Substitutions in a minibinder against a (2Fe-2S)-binding protein

The target is a (2Fe-2S)-binding protein from the TACK group, or possibly one domain of it.

Target sequence: MRISFKLNGRDVTCEARDNISLLDLLRRELGVKSVKKGCDQGECGACTVLLDGSPVNSCLILAPKLEGREVTTVEGLQKDPIMRRLVDSFIEDGAIQCGFCTPGMLLSAYALLRDNQRPTIDEVKRAIVGNLCRCTGYVNIVKAILDASERIRDG

Starting binder sequence: SARRLMRRILRLARRMARRGSHSDDEVDELEALIDRLRREVRNDSELMHWANHLRRTARQLRNGQISPSMAYRKFMLIIFMMAVELGLMQ

Backbone model:
């Protein structure tokens, strides 16, 4: 079937099977490799993208549901001031594991900070609860998100 | 090219991370590759922002402030951001 949507601000029209996931569409058909295939069950969040600005598990979204909507990945936010400060903080605070979970964490944190520039620790933890990190604990990730929020407010 | 330098930086950093150690010669080579990359992207403020993160990370590695494994993880994220800016990723 034919599907038309925006990807990172660009209009995309593609032919796809009606049962292909957004994750497989992005990785296999459109070459978007920052989006990772993890658990297959919506548990790990490695596949997180923004759908109309909201974090979703792309492995759970069927491609026909994309019609007329916008998908955003880290590639589409590289010039965004909030994403820039998040990446800076992740680097500075060592909030980087094996690289598998980091793109999804960044998108969940981005959505939080876009809507709430003064998050509490509990609000940060809730925003990333769908993003599992199996390599290290969450302490550095939570710290990096809080540090990024301070830089957004001050600058 | 900037792409070739980025690949060489990651290869060297991965080798140190897998071994869990680094030599002064390896960090010298790493810093030389980063300095060449900074020269290649000198006129692009976005790429220089990321290349400066590479330089700071390499200094942290040399000073023992981070492990080779952490340095490699930082380089992967930084170089991903550079690759997106260069149009090498969608």
């Amino acid at each position: 079937m034919r599907i038309s949507f925006k990807l990172n601000g660009r209009d995309v029209t593609c032919e796809a099977r009606d049962n292909i996931s957004l994750l497989d569409l992005l990785r296999r058909e459109l070459g978007v490799k920052s989006v990772k295939k993890g658990c297959d069950q919506g548990e790990c969040g490695a596949c997180t993208v923004l759908l109309d600005g909201s974090p979703v598990n792309s492995c759970l979204i069927l491609a026909p549901k994309l019609e007329g909507r916008e998908v955003t990945t880290v590639e589409g936010l590289q010039k965004d001031p909030i994403m820039r400060r998040l990446v800076d903080s992740f680097i500075e605070d060592g909030a980087i594991q094996c690289g598998f979970c980091t793109p999804g964490m960044l998108l969940s944190a981005y959505a939080l900070l876009r809507d709430n520039q003064r998050p509490t620790i509990d609000e940060v933890k809730r925003a990333i609860v769908g993003n599992l990190c199996r390599c290290t604990g969450y302490v550095n990730i939570v710290k990096a998100i809080l540090d990024a929020s301070e830089r957004i407010r001050d600058g | 090219s900037a792409r070739r330098l980025m690949r060489r930086i990651l290869r060297l950093a991965r080798r140190m991370a897998r071994r869990g150690s680094h030599s002064d010669d390896e960090v010298d080579e790493l810093e030389a590759l980063i300095d060449r990359l900074r020269r290649e992207v000198r006129n692009d403020s976005e790429l220089m922002h990321w290349a400066n993160h590479l330089r700071r990370t390499a200094r942290q590695l040399r000073n023992g402030q981070i492990s080779p494994s952490m340095a490699y993880r930082k380089f992967m994220l930084i170089i991903f951001m550079m690759a997106v800016e260069l149009g090498l990723m969608q």

All structures and binding effects described here are computed, not measured.

1. The first variant is H49G/M70Q. In the starting binder, His49 packs against target Arg84 and hydrogen-bonds to Asp88, while Met70 rests on target Gly94. The predicted effect is strongly negative, and no reliable bound structure emerges. Glycine removes the side chain and tends to destabilize helices, and glutamine is more polar than methionine, so either could be responsible.

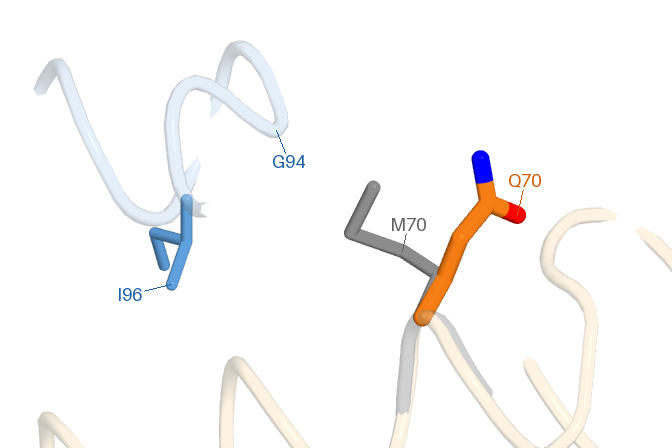
M70Q overlaid on the earlier design's pose, with the old side chain in gray, the new one in orange and target Gly94 and Ile96 in blue. The close-ups each come from a single predicted structure, whose polar contacts are dashed; some don't hold up in repeat predictions, and the text doesn't count them.

2. M70W/R73Q/M81A alters the binder's fourth helix. Met70 touches target Gly94, Arg73 lies against target Ile96 and Gln97 and hydrogen-bonds to the latter's backbone, and Met81 meets target Gln78 and Val87. Predicted binding is sharply reduced, and the binder's placement is uncertain. Crowding by tryptophan, glutamine's shorter reach or a gap left by alanine could each contribute.

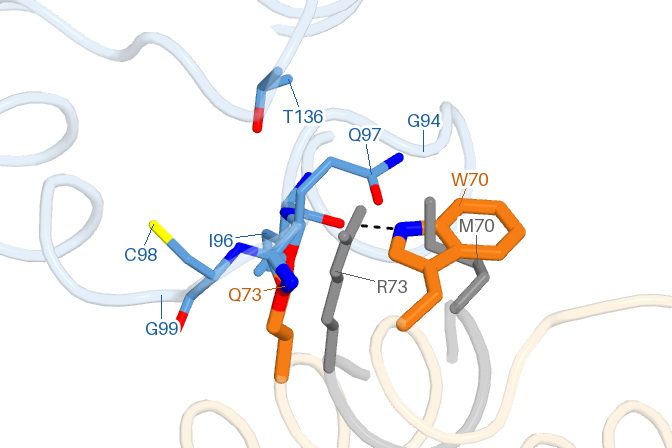
R73Q and M70W near target Gly94, Ile96, Gln97 and Cys98.

3. H53L/E85Y replaces binder His53, which hydrogen-bonds to target Asp88 and contacts Ile91, and binder Glu85, which hydrogen-bonds to target Gln78 and forms a salt bridge with Lys79. This variant is expected to be a weaker binder. Leu53 only grazes target Ile91, and Tyr85 hardly reaches Gln78 or Lys79. Leucine cannot donate a hydrogen bond to Asp88, a plausible cost, though the substitutions are not separated.

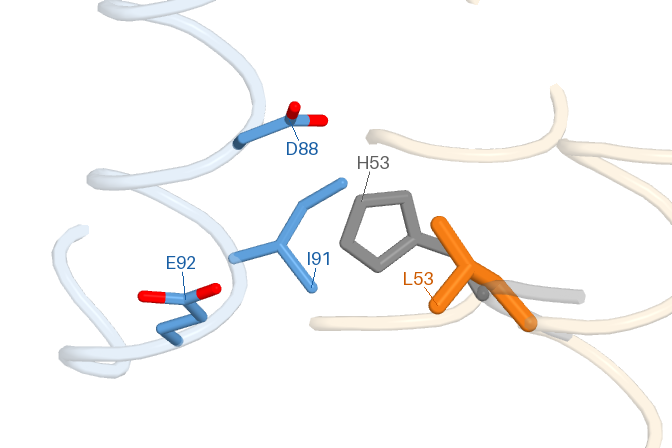
H53L beside target Asp88, Ile91 and Glu92.

4. In E46K/R73E/Q90N, the residues replaced are Glu46, paired with target Arg84; Arg73, on target Ile96 and Gln97; and Gln90, which brushes target Glu75 and several others. The predicted effect is negative and large, with no dependable model of the complex. Lysine would face a like charge on target Arg84, and glutamate probably cannot reproduce arginine's backbone hydrogen bond.

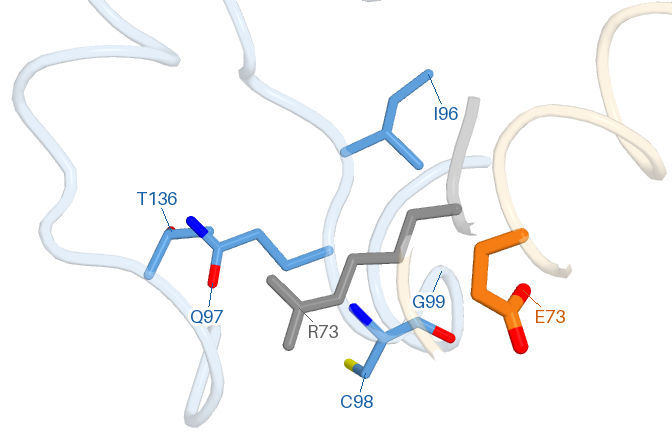
R73E near target Ile96, Gln97 and Cys98.

5. W50N/K74R/V84T changes three packing residues. Binder Trp50 covers target Arg84, Val87 and Ile91; Lys74 lies on target Ile91 and Ile96, hydrogen-bonding to the Ile91 backbone; and Val84 touches target Glu75 and Gln78. A much weaker binder is expected, and its position cannot be modelled with confidence. Losing tryptophan's broad nonpolar face is a likely cause, although the other substitutions may add to it.

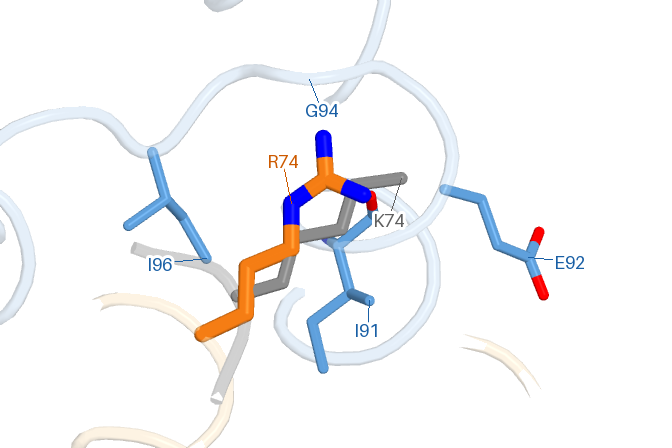
K74R with target Ile91, Glu92, Gly94 and Ile96.

6. E46D/V84I shortens the acid paired with target Arg84 and enlarges the valine on target Glu75 and Gln78. Predicted binding is improved, and this variant replaces the starting design as the incumbent. Asp46 forms salt bridges with both target Lys79 and Arg84, while Ile84 keeps valine's partners. Binder Leu77 gains contact with target Ile91, though a few contacts elsewhere lapse. An acid placed between two positive side chains may explain the gain.

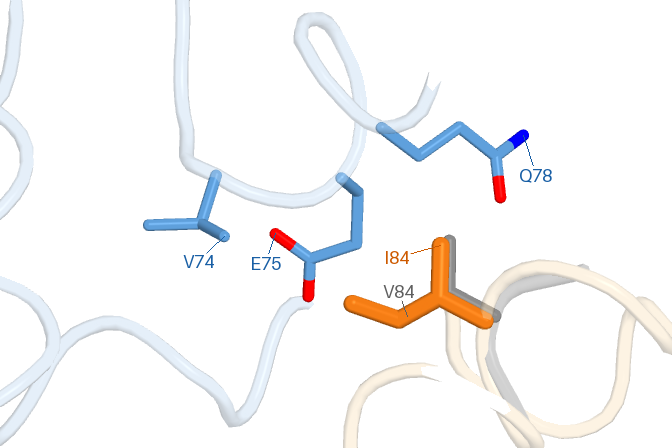
V84I beside target Val74, Glu75 and Gln78.

7. M76I/I84V replaces Met76, which just reaches target Cys98, and restores valine against target Glu75 and Gln78. Predicted binding is essentially unchanged, so the incumbent stays. Ile76 makes no lasting target contact, and Val84 has the same partners as isoleucine. Unless the two effects cancel, this suggests that Asp46 supplied more of the previous gain than Ile84.

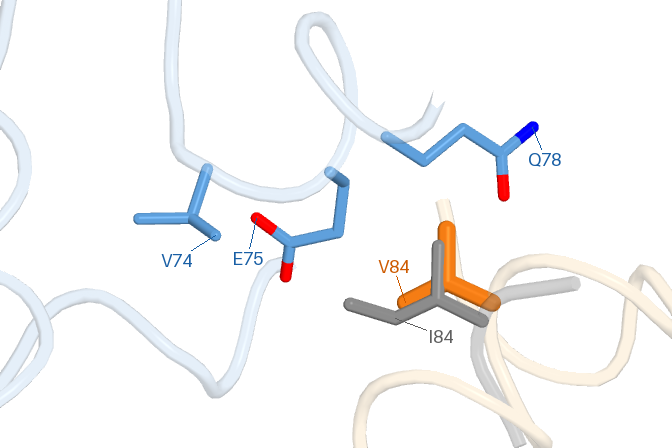
I84V beside target Val74, Glu75 and Gln78.

8. H22A/I79V/M89P involves binder His22 and Ile79, neither in sustained contact with the target, and Met89, a loop residue that skims target Glu75. The predicted effect is positive, and all three substitutions join the incumbent. None of the new residues holds a target contact, but binder Met76 now packs against target Cys98, and Gln90 against target Lys33. The benefit may be indirect, perhaps through proline restricting the binder's tail.

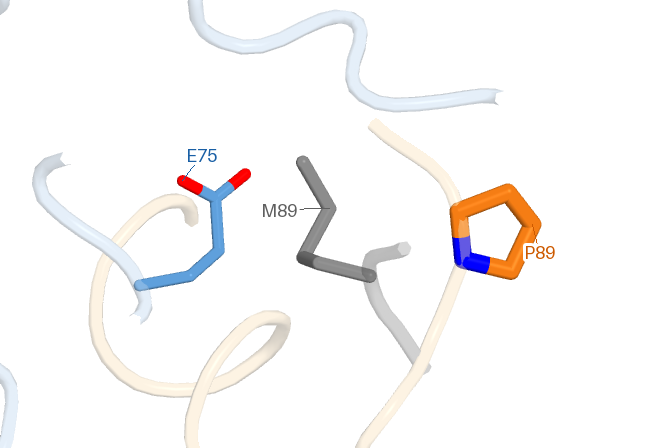
M89P near target Glu75.

9. K74L/M81Y replaces the lysine that contacts target Ile91 and Ile96 and bonds to the Ile91 backbone, along with the methionine on target Val87. Predicted binding is greatly reduced. Leu74 touches both isoleucines but cannot form the hydrogen bond, and Tyr81 still meets Val87, while binder Trp50 loses contact with target Ile91. The missing bond or tyrosine's bulk may unsettle packing on this nonpolar patch.

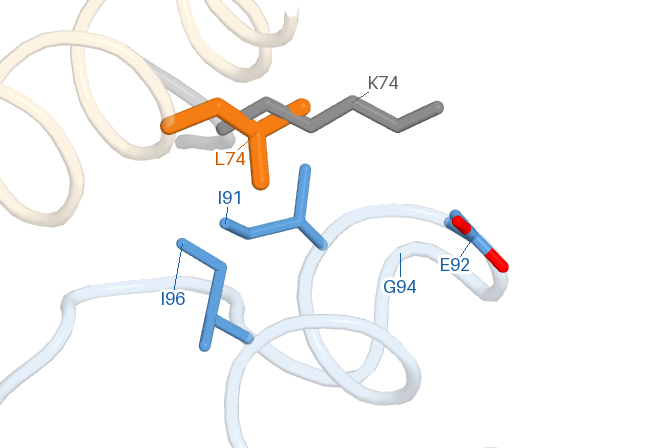
K74L with target Ile91, Glu92, Gly94 and Ile96.

10. L77A/Q90M changes binder Leu77, which sits among target Val87, Ile91, Ile96 and Thr102, and Gln90, which touches target Lys33 and Ser34. The variant is expected to bind far more weakly, and no trustworthy bound arrangement is found. Alanine probably leaves a cavity in the hydrophobic center of the interface, though Met90 cannot be excluded as a cause.

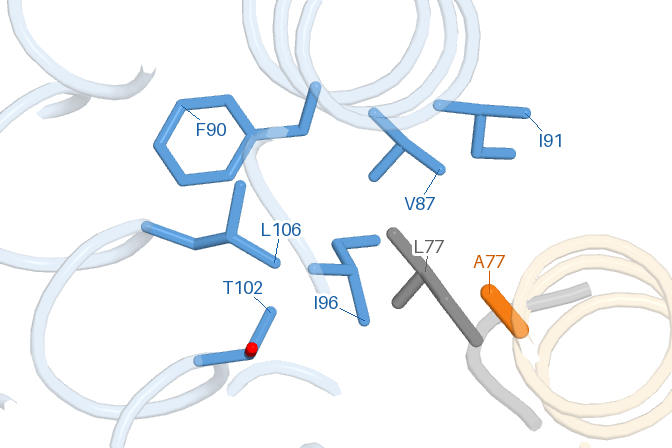
L77A among target Val87, Phe90, Ile91, Ile96, Thr102 and Leu106.

11. H49W/H53W exchanges the two histidines that hydrogen-bond to target Asp88; His49 also touches target Arg84, and His53 target Ile91. The predicted effect is strongly negative. Both tryptophans bond to and pack against Asp88, with Trp53 also covering target Ile91 and Glu92, while position 49 loses its contact with Arg84. These contacts do not readily explain so large a decline, but bulky rings may hinder solvation of the target's acids.

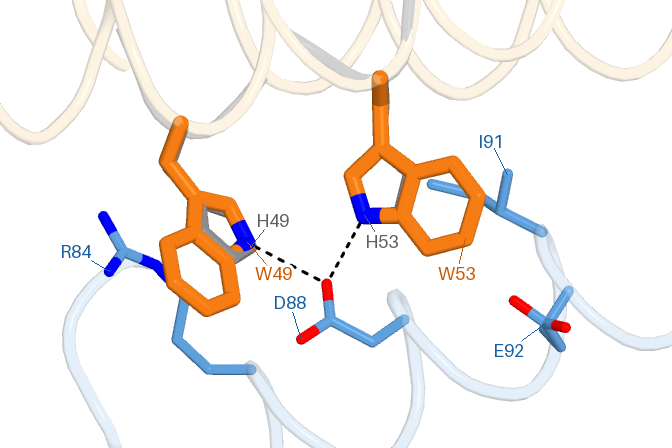
H53W and H49W with target Arg84, Asp88, Ile91 and Glu92.

12. K74M/L77V alters Lys74, bonded to the target Ile91 backbone, and Leu77, which contacts target Val87, Ile91, Ile96 and Thr102. Predicted binding is much reduced, leaving the bound geometry unresolved. Methionine approximates lysine's length without its amine, and valine is shorter than leucine and less suited to a helix, so both bonding and packing may suffer.

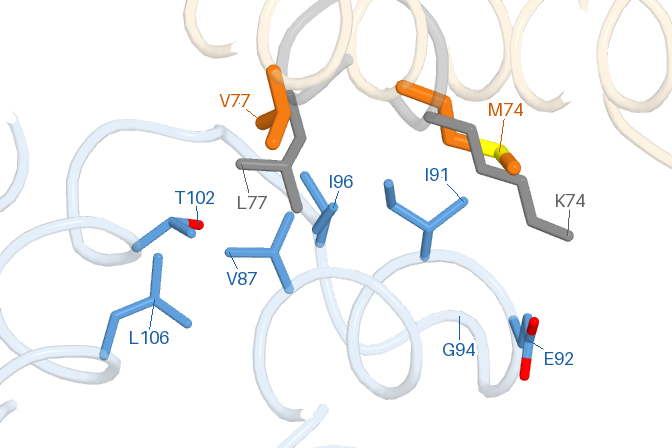
L77V and K74M near target Val87, Ile91, Ile96 and Thr102.

13. D46Y/K74F puts aromatic rings in place of Asp46, which bridges target Lys79 and Arg84, and Lys74, which bonds to the target Ile91 backbone. A far weaker binder is expected, without a credible modelled complex. Tyrosine cannot form the salt bridges, nor phenylalanine the hydrogen bond, and either loss could account for the result.

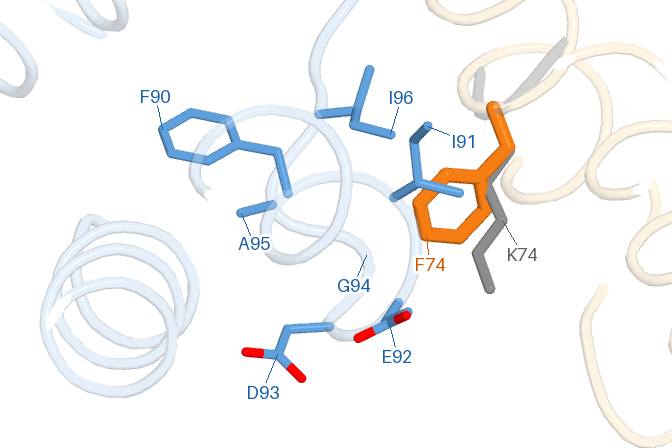
K74F overlaid on the earlier design's pose, near target Ile91, Glu92, Gly94 and Ile96.

14. E29R/A83K/E85R replaces Glu29 and Ala83, which have no persistent target contacts, and Glu85, which pairs with target Lys79. Predicted binding is improved, and the variant becomes the incumbent. Arg29 and Lys83 make no stable target contacts either, and Arg85 lies near the like charge of Lys79. Binder Ile84 gains contact with target Val74, while Met76 leaves target Cys98. The contacts offer little explanation, since an attractive pair has become a potentially repulsive one.

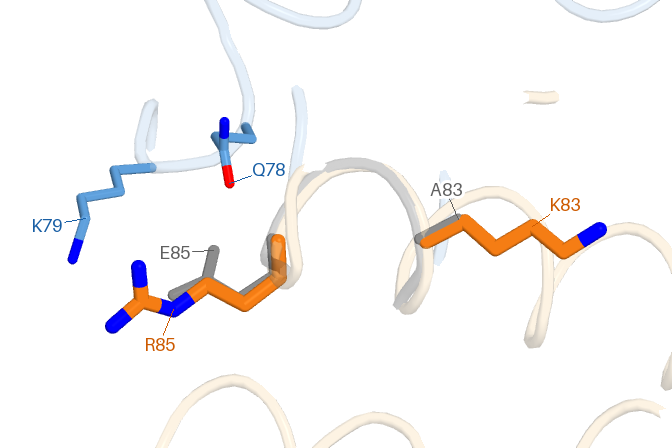
E85R and A83K with target Gln78 and Lys79.

15. Y72F/I84V/R85E changes Tyr72, which lacks a lasting target contact; Ile84, on target Val74, Glu75 and Gln78; and Arg85, near target Lys79. The predicted effect is negative, and the incumbent is retained. Glu85 forms salt bridges with target Lys79 and Arg84 and a backbone hydrogen bond with Gln78, while Val84 does not reach target Val74. That lost packing might matter, but the earlier return to valine appeared harmless, so the cause remains open.

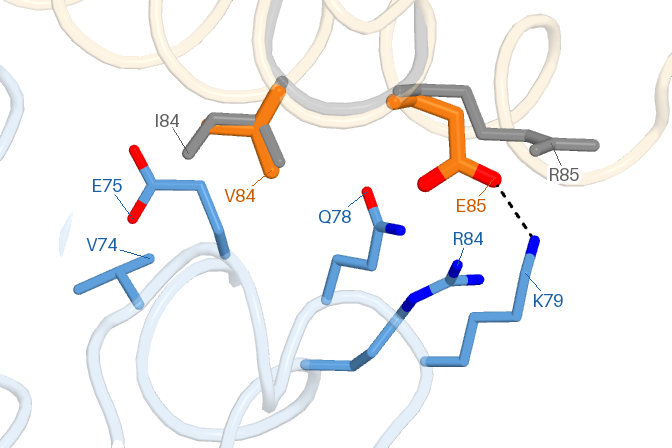
I84V and R85E with target Val74, Glu75, Gln78, Lys79 and Arg84.

The best design is variant 14, carrying H22A/E29R/E46D/I79V/A83K/V84I/E85R/M89P. Its interface is modelled with confidence, and its predicted binding is greatly improved over the start.

Final binder sequence: SARRLMRRILRLARRMARRGSASDDEVDRLEALIDRLRREVRNDSDLMHWANHLRRTARQLRNGQISPSMAYRKFMLIVFMMKIRLGLPQ

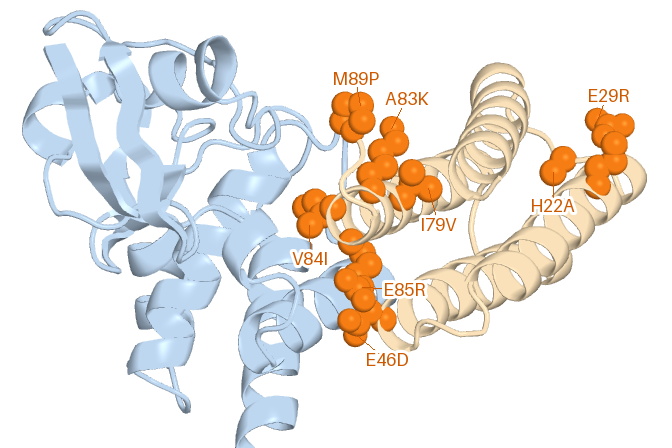
The final complex, with the target in pale blue, the binder in pale orange and side chains that differ from the start as orange spheres.

The predictions favor a binder that covers target Val87, Ile91 and Ile96 with well-fitted hydrophobic side chains: tryptophan at binder position 50, leucine at 77, isoleucine at 78 and methionine at 81. Binder Met70, Phe80 and Ile84 extend this packing, with valine apparently tolerable at 84. Around this core, the favored polar groups are aspartate at 46 for target Lys79 and Arg84, histidines at 49 and 53 for target Asp88, and Arg73 and Lys74 for the target backbone at Ile96 and Ile91. A salt bridge from binder position 85 appears dispensable.

The predictions disfavor shrinking binder Trp50 or Leu77, enlarging both histidines, removing the acid at 46, or replacing Arg73 or Lys74, even with arginine at 74. Because every variant combines substitutions, these preferences for individual positions remain inferences.